Biochemist: Which surface of the target does the binder cover?

Structural biologist: The target is an antibiotic biosynthesis monooxygenase from Burkholderiales, and the modelled site spans a helical stretch, the following loop and a short piece of strand. Every structure and every shift in binding here is computed from predicted interfaces, not measured.

Biochemist: The binder is an antibody Fv, with its heavy chain (HC) and light chain (LC) each numbered sequentially.

Target: MIFEIADLRVEAQHVSEFESVVAAAARDYIAKAGGYLRHRILRGVESPNRFVLVIEWGTIEDHTVGFRNSPAYLEWRNRVGPFFASAPLVEHFSVVE

Starting design: VH: QVQLQESGPGLVKPSETLSLTCTVSGFSLSKNWLHWVRQAPGKGLEWLGVIFTGGRTFYNTPFTSRLTISVDTSKNQFSLKLSSVTAADTAVYYCARTKTTGIDHWGQGTLVTVSS VL: EIVLTQSPDFQSVTPKEKVTITCRASQSDSDGLHWYQQKPDQSPKLLIKHASSLESGIPSRFSGSGSGTDFTLTINSLEAEDAATYYCQQDGGFPVTFGQGTKLEIK

In silico complex, binder last:
Amino acid sequence: MIFEIADLRVEAQHVSEFESVVAAAARDYIAKAGGYLRHRILRGVESPNRFVLVIEWGTIEDHTVGFRNSPAYLEWRNRVGPFFASAPLVEHFSVVE
Amino acid sequence: QVQLQESGPGLVKPSETLSLTCTVSGFSLSKNWLHWVRQAPGKGLEWLGVIFTGGRTFYNTPFTSRLTISVDTSKNQFSLKLSSVTAADTAVYYCARTKTTGIDHWGQGTLVTVSS
Amino acid sequence: EIVLTQSPDFQSVTPKEKVTITCRASQSDSDGLHWYQQKPDQSPKLLIKHASSLESGIPSRFSGSGSGTDFTLTINSLEAEDAATYYCQQDGGFPVTFGQGTKLEIK
């Protein structure tokens, strides 16, 4: 089991709209992907234009190969991509504790 | 077999609107990102914009006031209109698509010259 | 906007040599970096997607690596038909951007 952390930065004028957009897109495309286990979406308190998407995958390849090469990835990017103020930072983590 | 083919006038007068059409076959316009990219003679590739699967567009910053990308699904076509052209808009224009990732298919390109 | 800077701009190469081209992004780009080959008077052709995934039909002598801001295209044993201009491109952030290109010529 691997955690994906996606750090999303959004234009200030679109933040309100983005909350519902990213939640729906995650349910519609990410949550239906092979190897998906669960997710949570966090909004920054210190940085209210920042969203952190925490996704658990069975394997890193379920995300980096399976999802990334699927039509669902294109649809995810179609829904959320126009809101990004900068390129998302996406990293993977294994559990320590 | 995926194909994209650009068509339109090769010569456009300054201040007029450049209008190009991309005719496609072998894939659905509504399920792909559809790009326009250009290349001035002897120069690199310049991305102009995209129309996403839902019909939203994103235009590169220098073109936001001049560029329109649209789709006609009944004709299997998508198009580019670039208004108020100058000599700096002289380039080979490519239509292209993204199915899942990367720009995996390109048209052959069409040269458009902006000249009096 | 993410600026992509390639190095070198130009390289004269001998067949069978290993060739390395670099692409540096002005901001971190975790997974949206792709590589293209463009031969004279031809359209670009996708070689590598997501920094390291070889596109179907591309010879295995081509490979890609890197993450964050530093990316590399490698041709492990150059063939004469590999003389072309090579571009990196990112779609991790919008607008989409290309590197300035790296031209390979055969000695």

What does HC T53I/G54K/T100F do?

Structural biologist: It ranks worse than the parent, meaning the best design so far, here the start. It enlarges two CDR-H2 residues, adding a positive charge, and puts an aromatic ring in CDR-H3. Neither design is placed reliably on the target, so contacts cannot explain the result.

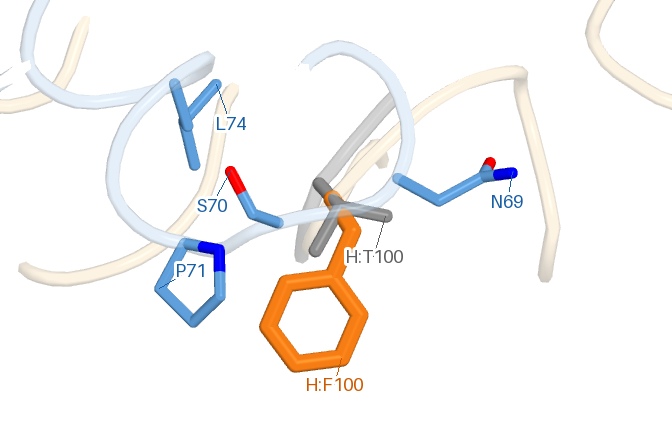
HC T100F near target Asn69, Ser70, Pro71 and Leu74, with the old side chain gray, the new one orange and target residues blue. Throughout, dashed lines are the polar contacts of just the one model drawn; only those that persist from model to model count as bonds in the text.

Biochemist: And HC R56T with LC D31Y/H50M?

Structural biologist: That comes out behind in the prediction. CDR-H2 and CDR-L1 each lose a charge, and CDR-L2 trades a ring for a flexible chain. The docking stays uncertain, and the effects cannot be separated.

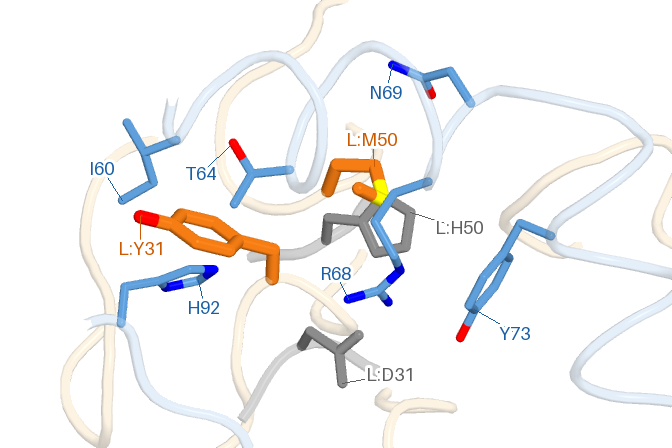
LC D31Y/H50M with target Thr64, Arg68, Asn69 and Tyr73.

Biochemist: What about HC W33Y?

Structural biologist: It is predicted to be damaging. This CDR-H1 position may prefer tryptophan's larger ring system, though there is no dependable pose to check that against.

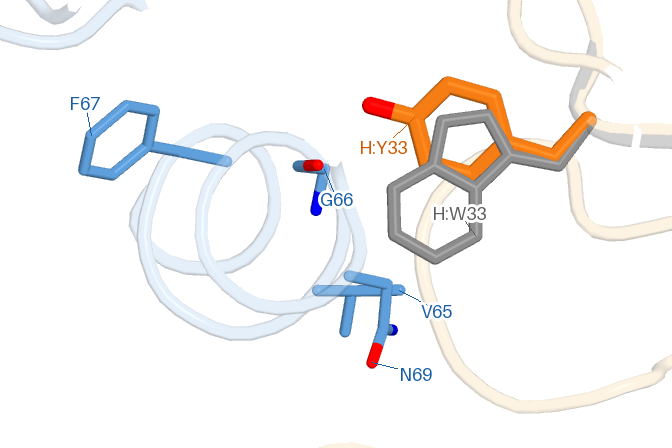
HC W33Y near target Val65, Gly66, Phe67 and Asn69, with the parent overlaid on the variant's pose.

Biochemist: How does HC T53I/R56G with LC S28G fare?

Structural biologist: It ranks worse. The glycines remove side chains and could loosen CDR-H2 and CDR-L1, but the binding mode is unresolved and no single change can be blamed.

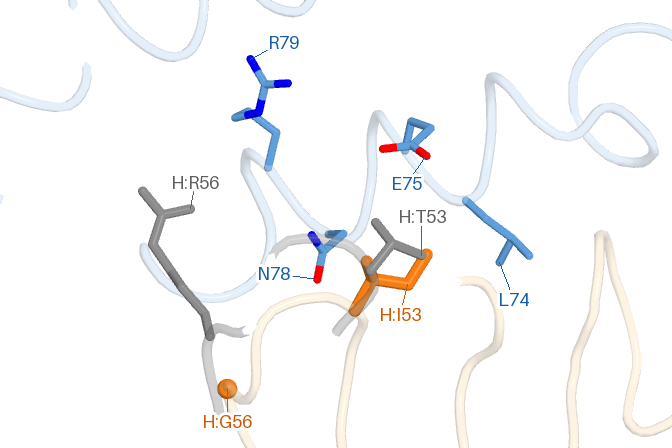
HC T53I/R56G beside target Leu74, Glu75, Asn78 and Arg79.

Biochemist: And LC D31Y alone?

Structural biologist: It comes out behind, so this change is unfavorable even without its earlier companions. A small acid becomes a neutral aromatic, with no trustworthy contacts to show whether charge or size matters.

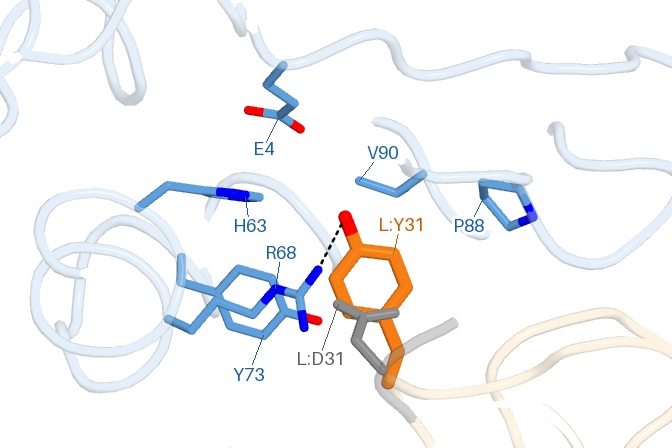
LC D31Y with target Arg68, Tyr73, Pro88 and Val90.

Biochemist: What happens with HC K99W/T101D and LC S28Y?

Structural biologist: The combination is predicted to be damaging. It makes CDR-H3 bulkier and more negative and adds a ring to CDR-L1. The Fv has no settled placement, so the cause remains open.

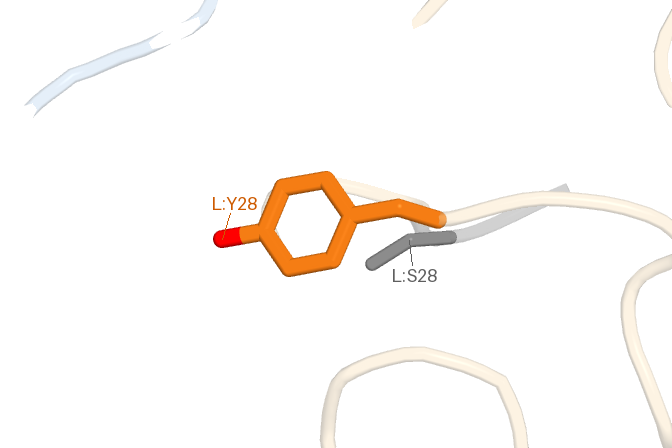
LC S28Y, with the parent overlaid on the variant's pose and no target residue near enough to draw.

Biochemist: What about LC D31W?

Structural biologist: It ranks worse, and the start remains the parent. Both aromatic replacements fall behind, suggesting that aspartate's charge or compactness is useful, although the pose is again unreliable.

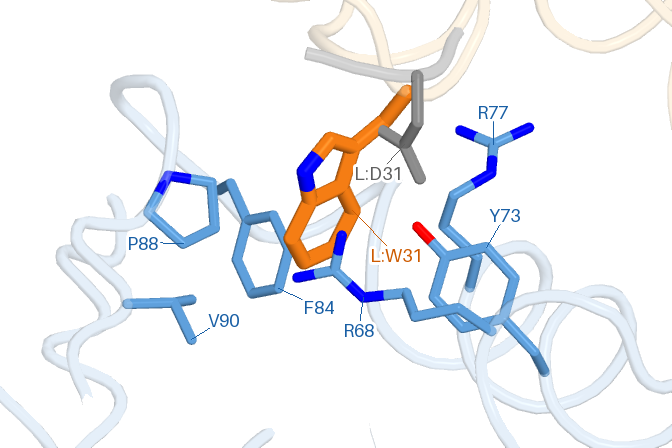
LC D31W among target Arg68, Tyr73, Arg77 and Phe84, with the parent overlaid on the variant's pose.

Biochemist: And HC T53I alone?

Structural biologist: It ranks far better and becomes the parent. The Fv now has a well-defined predicted pose, in which HC Ile53 rests against target Leu74 and Asn78 and makes a backbone hydrogen bond to that asparagine. Replacing threonine's hydroxyl with hydrocarbon plausibly suits the leucine. The same change appears in two losing variants, so its companions there apparently outweigh it.

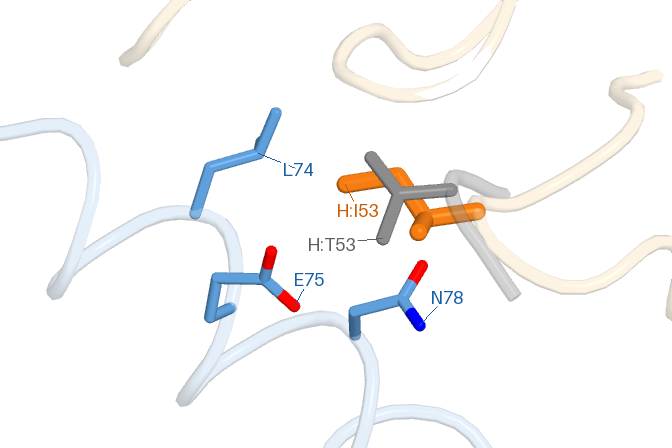
HC T53I beside target Leu74, Glu75 and Asn78.

Biochemist: What does HC N32P do on that parent?

Structural biologist: It is predicted to be severely damaging. HC Asn32 only grazes target Leu74, yet with proline the pose becomes uncertain. So slight a contact hardly explains that; proline may instead distort CDR-H1 by restricting its backbone.

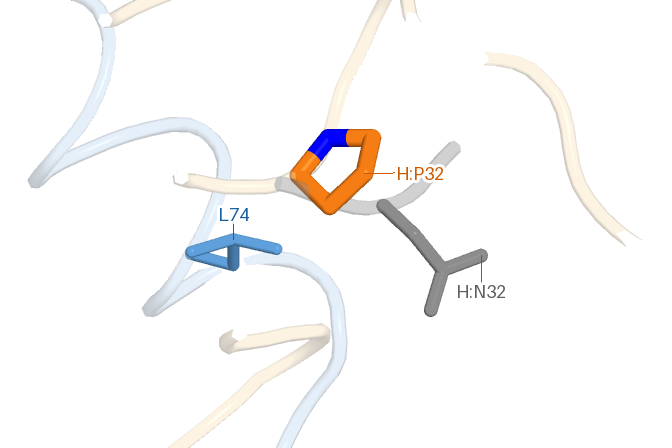
HC N32P near target Leu74.

Biochemist: How about HC R56W with LC S30I/F94D?

Structural biologist: It comes out far behind. In the parent, HC Arg56 lies against target Pro82 and hydrogen-bonds to the backbone of target Asn78. LC Ser30 bonds to the target backbone at Pro88 and Val90, while LC Phe94 just brushes target Arg77 and Gly81. The variant has no reliable placement. Losing those hydrogen bonds is a plausible cause, but no change is isolated.

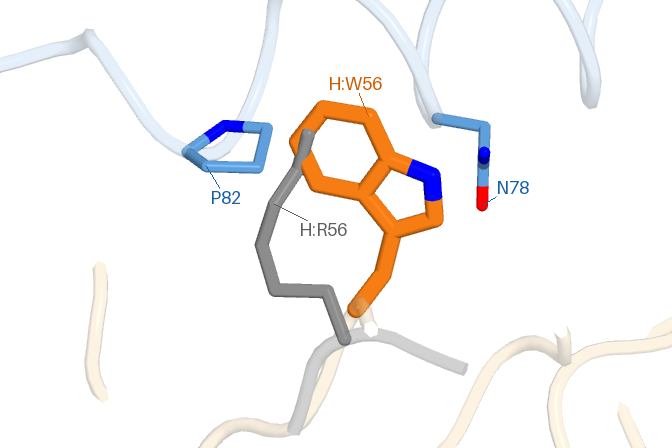
HC R56W near target Asn78 and Pro82, with the variant overlaid on the parent's pose.

Biochemist: And HC T100V with LC S28V/S30F?

Structural biologist: It ranks far worse, and the docking becomes unclear. All three positions lose a hydroxyl. In the parent, HC Thr100 sits against the polar target residues Asn69 and Ser70, and LC Ser28 skims target Ala87 and Leu89. Phenylalanine cannot reproduce the side-chain hydrogen bonds of LC Ser30. Both variants replacing that serine fare badly, which implicates it without proving the case.

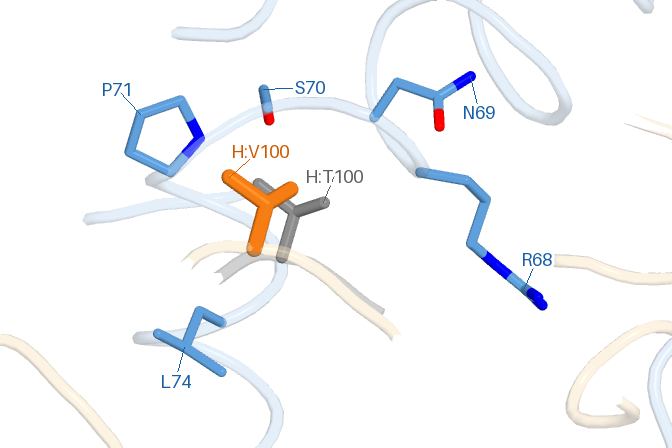
HC T100V with target Arg68, Asn69, Ser70, Pro71 and Leu74.

Biochemist: What about HC T101Q?

Structural biologist: It comes out far behind in the prediction. HC Thr101 makes only glancing contact with target Arg68, Asn69 and Tyr73, whereas glutamine hydrogen-bonds to that asparagine and leans on the tyrosine. LC His50 also gains a hydrogen bond to target Arg68, while HC Thr100 loses its packing against target Ser70. These contacts do not explain so large a drop, and they show that extra hydrogen bonds need not improve a design.

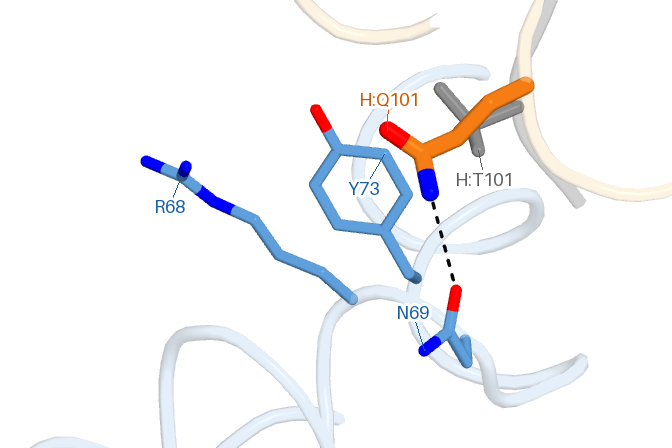
HC T101Q beside target Arg68, Asn69 and Tyr73.

Biochemist: How does HC W33T fare?

Structural biologist: It is predicted to be highly damaging. HC Trp33 spreads across target Leu74, Arg77 and Asn78 and hydrogen-bonds to the asparagine; with threonine, no convincing pose remains. Since tyrosine also ranks worse in the starting design, the indole's combination of breadth and a hydrogen-bond donor probably matters.

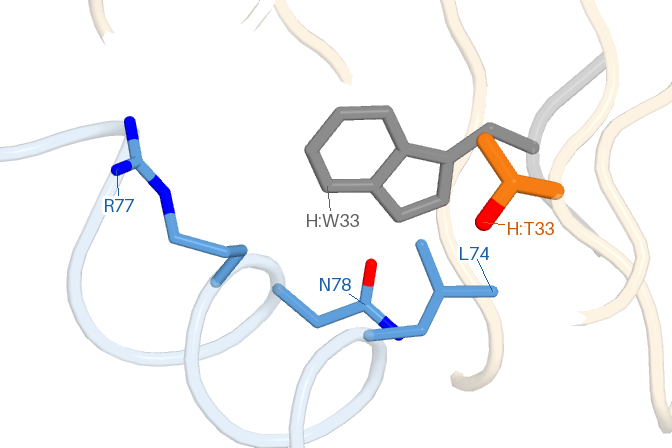
HC W33T with target Leu74, Arg77 and Asn78.

Biochemist: And LC G93L?

Structural biologist: It comes out far ahead and is carried forward. Glycine at this CDR-L3 position scarcely reaches target Ala87, but leucine nestles along the target loop of Phe84, Ala85, Ser86 and Ala87. Covering that largely nonpolar patch probably explains the gain. Framework residue LC Lys49 also picks up a hydrogen bond to target Asn69.

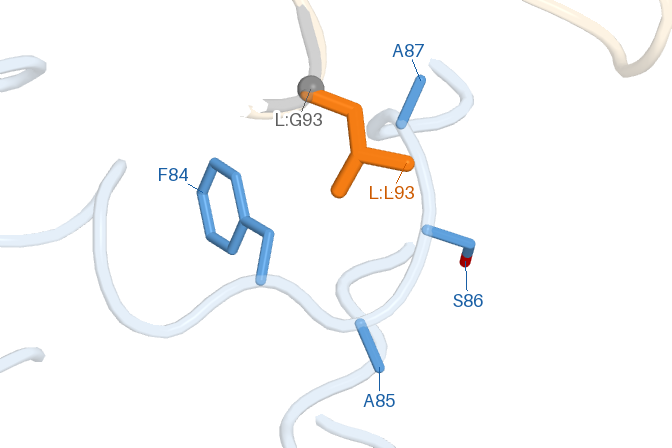
LC G93L beside target Phe84, Ala85, Ser86 and Ala87.

Biochemist: What does HC I53L with LC G32F/V96Y do?

Structural biologist: It is predicted to be advantageous and becomes the parent. HC Leu53 keeps isoleucine's contacts and adds target Glu75. Neither LC Gly32 nor LC Val96 touches the target consistently, whereas LC Phe32 lies against target Arg77, Pro88 and Val90, and LC Tyr96 grazes that arginine.

Elsewhere, HC Phe52 gains packing against target Asn78, and HC Phe58 against target Pro82. In exchange, LC Asp29 stops packing against target Ala87, and LC Ser30 loses its hydrogen bond to target Pro88 and its packing against target Leu89. The new phenylalanine may fill unused space, but the credit belongs to the changes jointly.

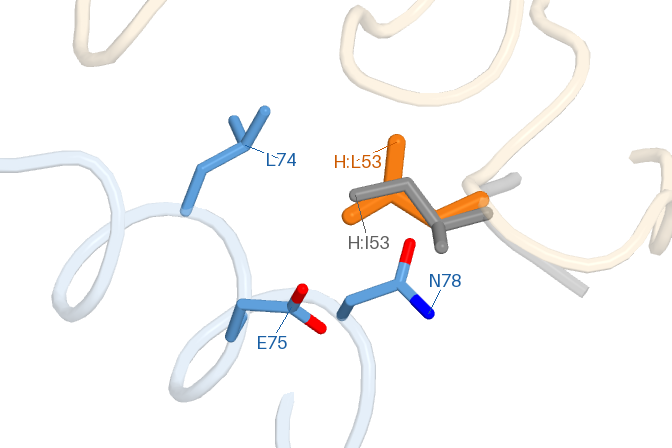
HC I53L beside target Leu74, Glu75 and Asn78.

Biochemist: Which design is best overall?

Structural biologist: That one, which ranks far better than the start and has a confidently predicted interface. Relative to the start, it carries HC T53L and LC G32F/G93L/V96Y.

Final design: VH: QVQLQESGPGLVKPSETLSLTCTVSGFSLSKNWLHWVRQAPGKGLEWLGVIFLGGRTFYNTPFTSRLTISVDTSKNQFSLKLSSVTAADTAVYYCARTKTTGIDHWGQGTLVTVSS VL: EIVLTQSPDFQSVTPKEKVTITCRASQSDSDFLHWYQQKPDQSPKLLIKHASSLESGIPSRFSGSGSGTDFTLTINSLEAEDAATYYCQQDGLFPYTFGQGTKLEIK

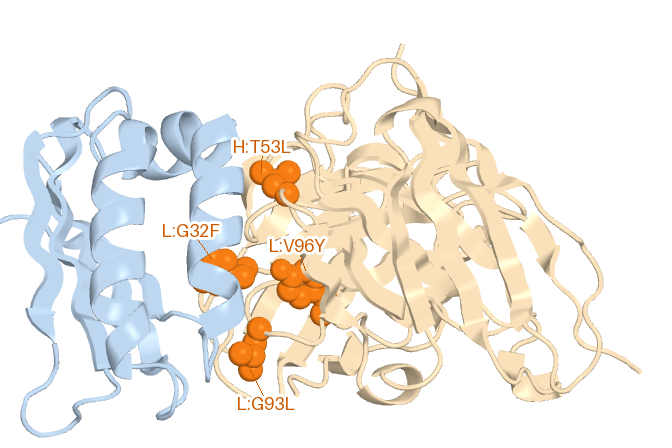
The final complex, with the target pale blue, the binder pale orange and side chains differing from the start as orange spheres.

Biochemist: So what does this target want from a binder?

Structural biologist: The predictions favor nonpolar packing on two patches. Around target Leu74 and Asn78, they prefer tryptophan at HC 33 and isoleucine or leucine at HC 53, with HC Phe52, Arg56 and Phe58 covering nearby target Pro82. From target Phe84 to Val90, they favor leucine at LC 93 and, less certainly, phenylalanine at LC 32.

Polar residues complete the modelled interface. LC Asp31 forms a salt bridge with target Arg68, which may explain why aromatics there rank worse. LC Ser30 hydrogen-bonds to the backbone of target Val90, LC Lys49 to target Asn69, and the LC Asp91 backbone to target Arg77. HC Thr100 and Thr101 fit against target Asn69, Ser70 and Tyr73.

The predictions argue against shrinking HC Trp33, proline at HC 32, glutamine at HC 101 and aromatics at LC 31. On weaker evidence from combined changes, they also favor keeping HC Arg56 and avoiding hydrophobic replacements for LC Ser30 and HC Thr100.